Designing a minibinder against a bacterial DinB family protein

The target is a bacterial protein of the DinB family, and the sequence used here may be a single domain of it. Its site combines a helical surface of hydrophobic, histidine and charged side chains with neighbouring loops that expose backbone groups. The binder, 94 residues long, meets it mainly through its third helix and the loop that follows. All structures and outcomes here are computed predictions, untested by experiment.

Target sequence: MRPADVILLNAREVRRRSEIAWRGIPADSLQWKPDPAARSAIEMVRHVLEGEYLYMQMAKERRSVSEDRSPFAGRPFVSVDDELAFAVPFRKEFERMVGSFADDDFESIVIDRSDVGYKRQLGDFLLRAIYHEAVHCGQLLGYLRTIGVARPNVWD

Starting binder: RRARYIAALASGDPSDEEIADILDDYINLVPGDPERRRRAVLLKRRLQRRMRRAAGWADDDPDPNLFPSGGKSDDDVDWSAVVAELAEFFREEQ

Here is the predicted structure of the unmutated complex.
């Protein structure tokens, strides 16, 4: 399996499991958050989707980009399905971008985020985007436990 | 809840938590104006990052600097103007 194939497999399986968890949020709990500084459940969903978009822009430009580049912020919070539907074209663009790199690119291209204290090879940077989603999926399952909702089974 | 918002805004010095709570409702009430909503969302994110840093909770976010900067493209936020805009909005919602 080539590096791009492994990254895409991981991205697809993590997203499939994230969507199971996200669709398990009750409609009346979308705005729930554990404290004032935390993201609400629906804000966490958007944060993951917008985060992938920003990781993609940074991979293309090989440096940090501003959050004002994001098309996600100007929208009301309606539902998980609305967030997913808006993200579809950006997700497809992300997948095309990953598939467009040559195998050597994942090691040789450096994403320079020294403005926030790190640099990463492209392969590590793209896996970081997927890891970011997986950690937030775990945090969301913690939200569902805390509010007393039966958590969806994200393992098959 | 609205009366609490009006009182906090009228104080002239609402806390970061109070402004963030008010922005939560404002974001979904601002009709058909994606630029006002975007600005409100970005302001709320700035306050929440500040609150997390003040509490020492920055390490609870796996990538706390994913959105590193509106700083260079942001002007200094005129919080007096923000408070005035929110106060006017919630009075007009009466």
């Amino acid at each position: 399996m080539r590096p791009a194939d492994v990254i895409l497999l991981n991205a697809r399986e993590v997203r499939r499991r994230s969507e199971i968890a996200w669709r398990g949020i009750p409609a009346d709990s979308l705005q729930w958050k554990p404290d004032p500084a935390a993201r609400s459940a629906i804000e966490m969903v958007r944060h993951v989707l917008e985060g992938e978009y920003l990781y993609m822009q940074m991979a293309k430009e090989r440096r940090s980009v501003s959050e004002d580049r994001s098309p996600f912020a100007g929208r009301p919070f309606v539902s998980v399905d609305d967030e997913l539907a808006f993200a579809v074209p950006f997700r497809k663009e992300f997948e095309r971008m990953v598939g467009s790199f040559a195998d050597d690119d994942f090691e040789s291209i450096v994403i320079d985020r020294s403005d926030v204290g790190y640099k990463r090879q492209l392969g590590d940077f793209l896996l970081r985007a997927i890891y970011h989603e997986a950690v937030h999926c775990g945090q969301l399952l913690g939200y569902l436990r805390t509010i007393g909702v039966a958590r969806p089974n994200v393992w098959d | 809840r609205r009366a609490r918002y009006i009182a906090a805004l009228a104080s002239g010095d609402p806390s970061d938590e109070e402004i963030a709570d008010i922005l939560d409702d404002y974001i979904n009430l601002v009709p058909g104006d994606p630029e006002r909503r975007r600005r409100a969302v970005l302001l709320k994110r700035r306050l929440q990052r500040r609150m997390r840093r003040a509490a020492g909770w920055a390490d609870d976010d796996p990538d706390p600097n994913l959105f590193p900067s509106g700083g260079k493209s942001d002007d200094d936020v005129d919080w007096s103007a923000v408070v005035a805009e929110l106060a006017e909005f919630f009075r007009e919602e009466q």

Every replacement is in the binder, and each trial is made on the best design so far, called the current lead.

The first trial puts leucine in place of Pro68. By the model's reckoning, this variant binds more strongly than the starting design, and it becomes the current lead. Proline rested against the target's Val116, whereas leucine hydrogen-bonds through its backbone to the target's Arg113. Binder Asp63 also gains a salt bridge to target Arg128. Removing the rigid proline ring may let the loop settle more favourably.

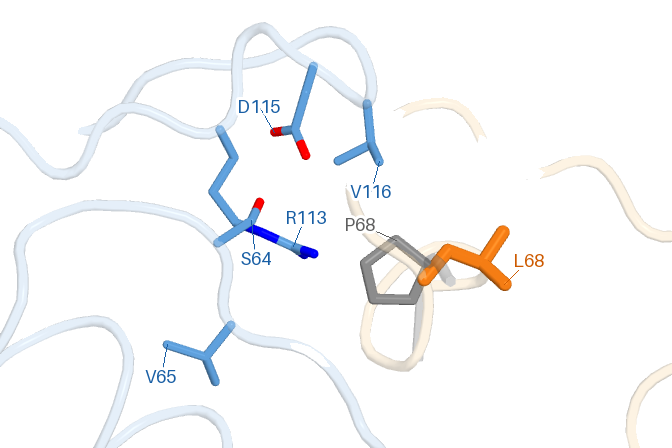
Leucine in place of Pro68 near target Arg113 and Val116, with the old side chain gray, the new one orange and target residues blue. Only one of the repeated predictions is pictured each time, with dashes for its possible hydrogen bonds; the text goes by what most predictions agree on, which may be fewer bonds.

Trial 2 puts aspartate in place of Glu17, phenylalanine in place of Asp63, and leucine in place of both Trp57 and Asn65. These are predicted to make binding much weaker, and are dropped. The pose shifts, and neither leucine holds a steady contact. Phenylalanine lies against the target's Leu54 and Tyr55, but cannot reproduce the aspartate's hydrogen bonds to target Tyr55 and Tyr118 or its salt bridge to Arg128. That is a plausible cost among several.

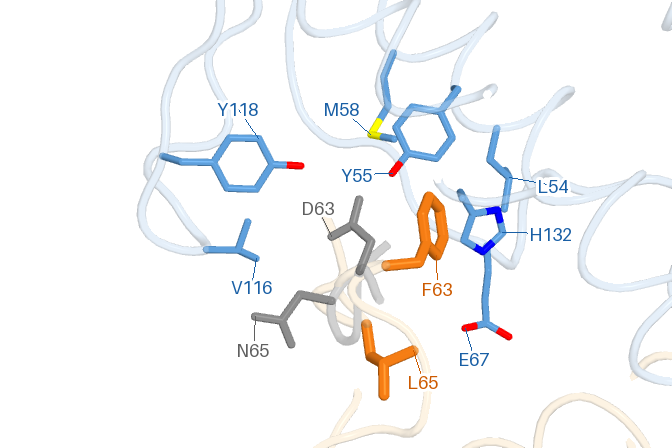
Phenylalanine in place of Asp63 and leucine in place of Asn65, with target Leu54, Tyr55, Val116 and Tyr118.

Trial 3 puts lysine in place of Arg37, alanine in place of Leu42, glutamate in place of Asp63 and tyrosine in place of Phe67. Predicted affinity stays about level with the current lead, which is retained. Alanine nearly loses touch with the target's Glu67, but the other replacements preserve much of the chemistry. Lysine still bonds to the backbone of target Gly74, glutamate keeps the acid's partners and adds target Arg113, and tyrosine occupies the same patch while hydrogen-bonding to target His47.

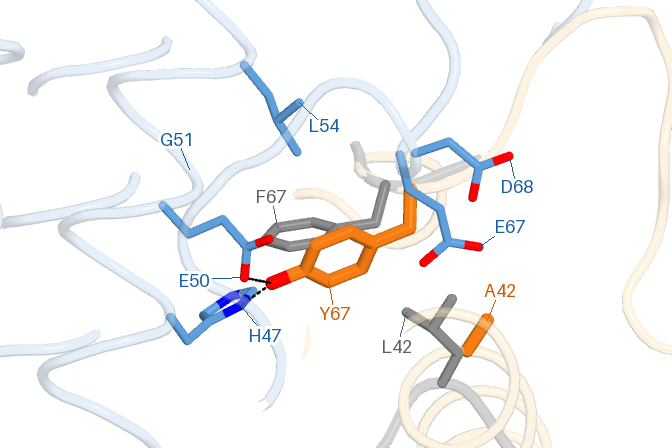
Tyrosine in place of Phe67 and alanine in place of Leu42, with target His47, Glu50, Leu54 and Glu67.

Trial 4 puts valine in place of Ala20, glycine in place of Asn65 and alanine in place of Gly70. The model rates this variant a stronger binder, and it takes over as the current lead. Valine only grazes the target. Glycine keeps the backbone bond to target Arg113 but gives up Val116, while the backbone at position 70 switches from target Asp115 to Ser66 and Asp68. Binder Asp63 adds a salt bridge to Arg113. A reseated loop could explain the gain, though no replacement is isolated.

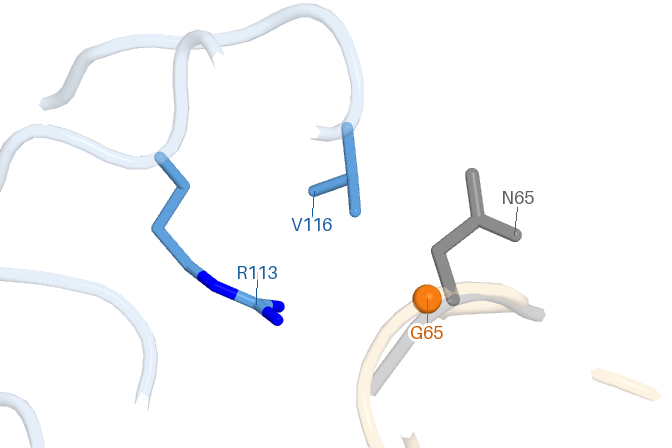
Glycine in place of Asn65, with target Arg113 and Val116.

Trial 5 puts alanine in place of Arg37, isoleucine in place of Arg38 and glutamate in place of Asp63. The set weakens computed binding and is discarded. Glutamate keeps the aspartate's partners, so suspicion falls on the lost arginines. Alanine abandons the target loop from Gly74 to Pro76, and isoleucine touches target Ala73 but cannot form the former salt bridge to target Asp68.

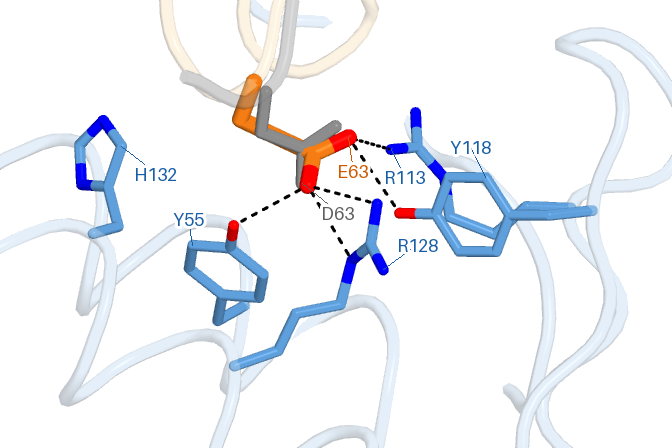
Glutamate in place of Asp63, with target Tyr55, Arg113, Tyr118 and Arg128.

Trial 6 puts serine in place of both Arg37 and Asp63, phenylalanine in place of Trp57 and methionine in place of Leu68. Against the current lead, predicted affinity falls sharply, so none is kept. Methionine preserves the backbone bonds but leaves target Val116, and Ser37 reaches only target Gly74. Ser63 still bonds to target Tyr55 but loses Tyr118, Arg113 and Arg128, suggesting that a small neutral group is a poor substitute for the acid.

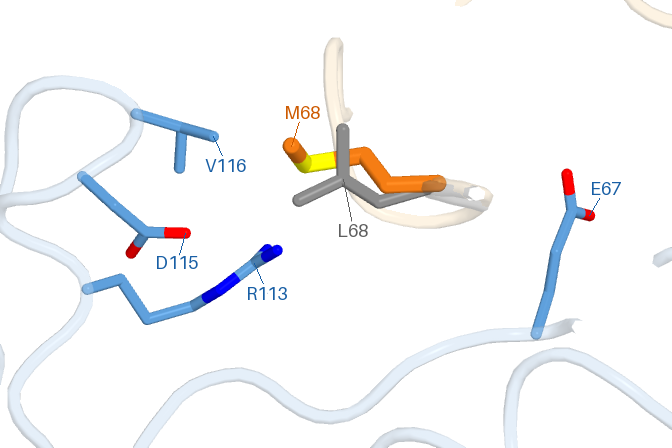
Methionine in place of Leu68, with target Glu67, Arg113 and Val116.

Trial 7 puts alanine in place of Leu29, threonine in place of Val30, glycine in place of Ala40 and arginine in place of Ala54. By the model's reckoning, the variant is a stronger binder, and it becomes the current lead. None of these positions touches the target steadily, before or after, so the contacts do not explain the gain.

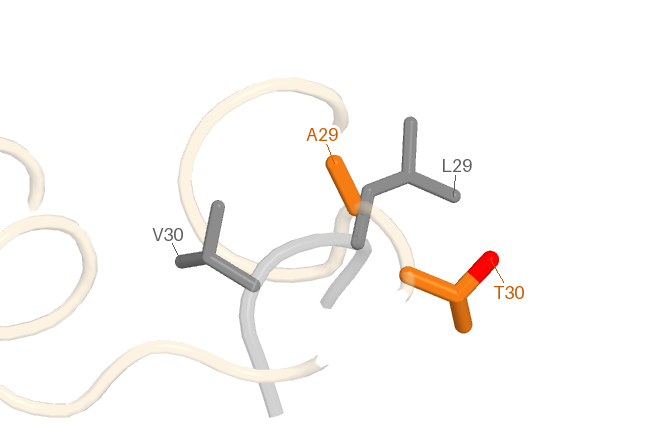
Alanine in place of Leu29 and threonine in place of Val30, with no target residue close enough to draw.

Trial 8 puts glycine in place of Glu17, isoleucine in place of Val41 and leucine in place of Met51. These make predicted binding weaker and are set aside. Glycine and leucine both lose their packing against the target's Pro36, although leucine keeps target Ala37. Isoleucine merely brushes target Ala73, where valine sat snugly. The looser fit against these loops may account for the decline.

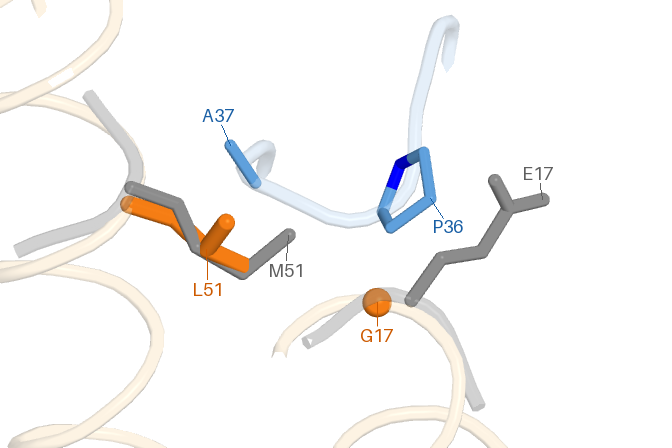
Leucine in place of Met51 and glycine in place of Glu17, with target Pro36 and Ala37.

Trial 9 puts leucine in place of Arg38, serine in place of Leu42 and histidine in place of Arg52. Modelled affinity drops far below that of the current lead, which stands. Leucine trades a hydrogen bond to the backbone of target Ser70 for packing against Ala73 and Gly74, and serine loses target Glu67. Histidine keeps its hold on target Ala37. Since shortening Leu42 was tolerated in trial 3, losing Arg38 is a reasonable but unproven suspect.

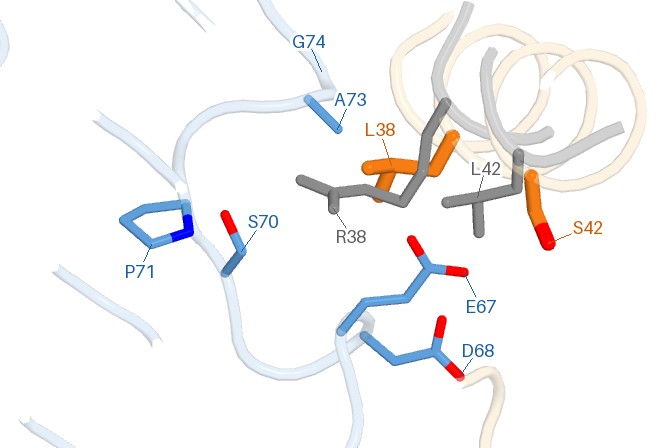
Leucine in place of Arg38 and serine in place of Leu42, with target Glu67, Ser70, Ala73 and Gly74.

Trial 10 puts histidine in place of Arg37, tryptophan in place of Arg52 and phenylalanine in place of Leu66. The model judges this a much weaker binder, and it is dropped. Histidine loses the hydrogen bond to target Gly74, and tryptophan bonds to target Ala37 without packing against it. Phenylalanine leaves the target's Tyr55 and His132 for His47 and Leu54, where it may crowd the binder's own Phe67.

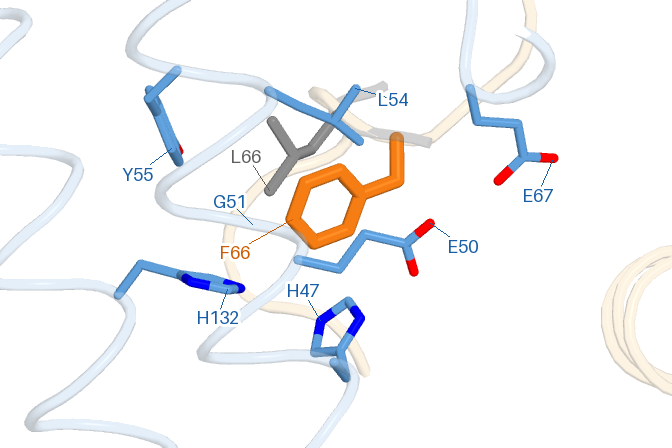
Phenylalanine in place of Leu66, with target His47, Gly51, Leu54, Tyr55 and His132.

Trial 11 puts valine in place of Arg37, asparagine in place of Asp59, alanine in place of Pro62 and serine in place of Leu66. Together they weaken predicted binding and are not kept. Valine cannot donate the side-chain hydrogen bond to target Gly74, and position 59 had little contact to lose. Alanine loses target His132, while serine exchanges packing on target Gly51, Tyr55 and His132 for a backbone bond to Arg113. The smaller side chains probably leave this surface underfilled.

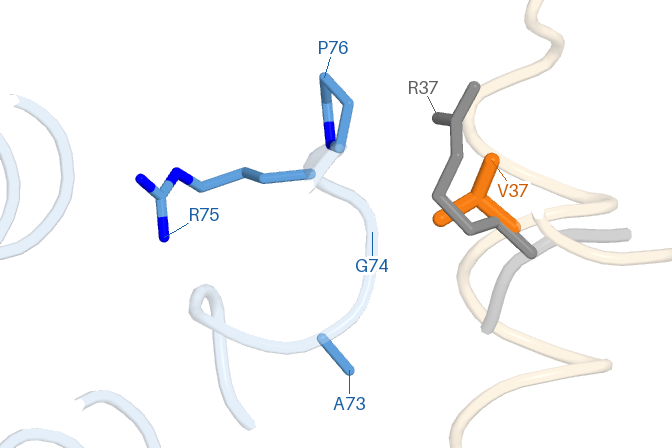
Valine in place of Arg37, with target Gly74, Arg75 and Pro76.

Trial 12 puts tryptophan in place of Met51, glutamine in place of Asp61 and alanine in place of Leu66. With the current lead as the baseline, computed affinity is lower, and the set is discarded. Tryptophan still covers target Pro36 and Ala37, but glutamine forfeits the salt bridge to target Arg39 and alanine makes no steady contact. Binder Asp63 picks up Arg39 and Pro64 settles against target Tyr55 and His132, apparently without making up the loss.

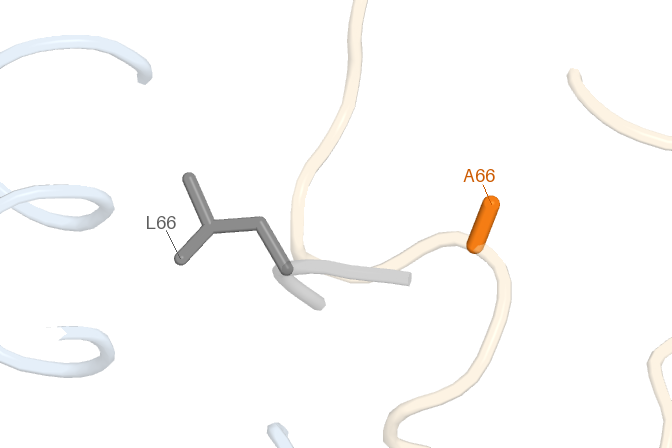
Alanine in place of Leu66, with the old binder laid onto the new pose and no target residue close enough to draw.

Trial 13 puts tryptophan in place of Asp61. This variant is predicted to bind more weakly, so the aspartate stays. The salt bridge to target Arg39 disappears, the large ring finds no steady partner, and neighbouring binder Pro62 loses target His132 and His136. As a lone replacement, it shows that the position matters, probably through both charge and fit.

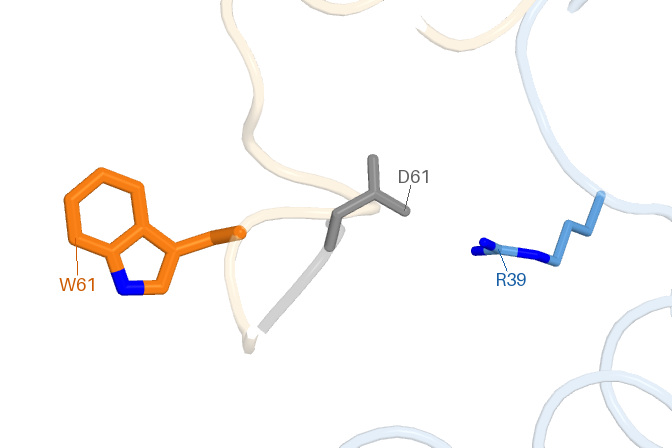
Tryptophan in place of Asp61, with target Arg39.

Trial 14 puts tyrosine in place of Trp57, proline in place of Leu68, and alanine in place of both Pro64 and Ser69. They make modelled binding weaker and are dropped. Tyrosine loses target Asp35, while the other positions had slight contact at most. Binder Leu66 and Phe67 lose target Gly51 and Glu50 respectively, consistent with the restored proline constraining the loop, though its share is uncertain.

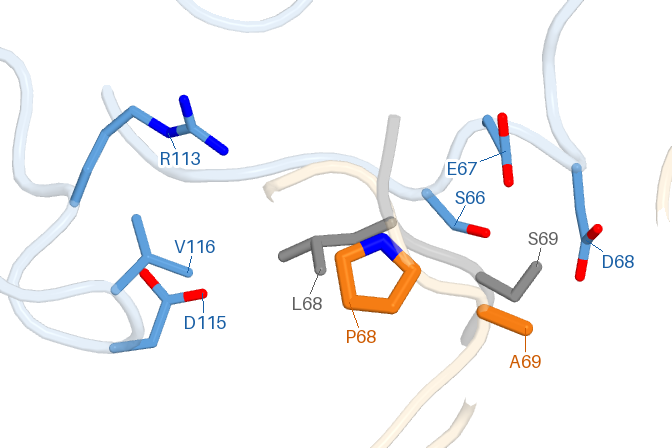
Proline in place of Leu68 and alanine in place of Ser69, with target Ser66, Glu67 and Val116.

Trial 15 puts aspartate in place of Pro34, glutamate in place of Gln48, leucine in place of Phe67 and isoleucine in place of Leu68. Predicted affinity falls far below the current lead, and none is adopted. Aspartate makes no steady contact. Glutamate lacks the amide that donated hydrogen bonds to the backbone of target Pro36 and Ala38, and leucine loses the ring's contacts with target Glu50, Gly51 and Leu54. These losses seem to outweigh isoleucine's new contacts with target Ser66, Glu67 and Val116.

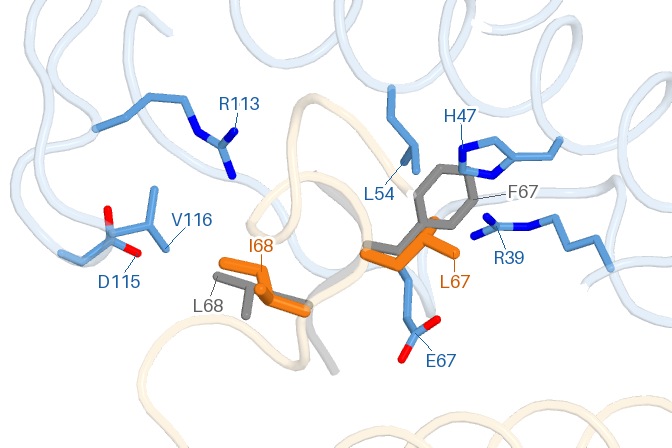
Leucine in place of Phe67 and isoleucine in place of Leu68, with target His47, Leu54, Glu67 and Val116.

The best design overall comes from trial 7 and also carries the replacements from trials 1 and 4. It is predicted to bind far better than the start, with a confidently modelled interface.

Final binder: RRARYIAALASGDPSDEEIVDILDDYINATPGDPERRRRGVLLKRRLQRRMRRRAGWADDDPDPGLFLSAGKSDDDVDWSAVVAELAEFFREEQ

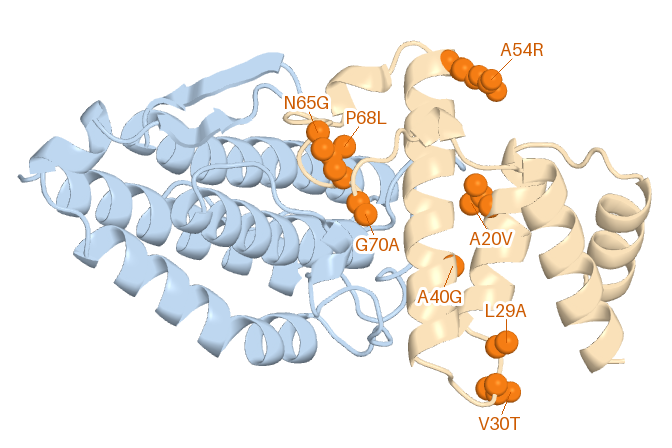
The final complex, with the target pale blue, the binder pale orange and side chains that differ from the start as orange spheres.

The predictions favor a binder loop that pairs acids with the target's arginines: Asp61 facing target Arg39, and aspartate or glutamate at 63 facing target Arg113, Arg128, Tyr55 and Tyr118. Beside these, they favor proline at 62, leucine at 66 and an aromatic ring at 67 to cover the target's helical surface. Along the binder's helix, they favor long hydrogen-bond donors at 37, 38 and 48 for the exposed target backbone, and methionine at 51 against target Pro36. Binder Arg45, never varied, pairs with target Glu50 and Glu67.

The changes to avoid are neutralizing the loop acids, shrinking or enlarging Leu66, putting hydrophobic groups or an acid in place of those donors, and restoring proline at 68. Only the preferences at 61 and 68 rest on single replacements, and the rest are inferred from changes made together.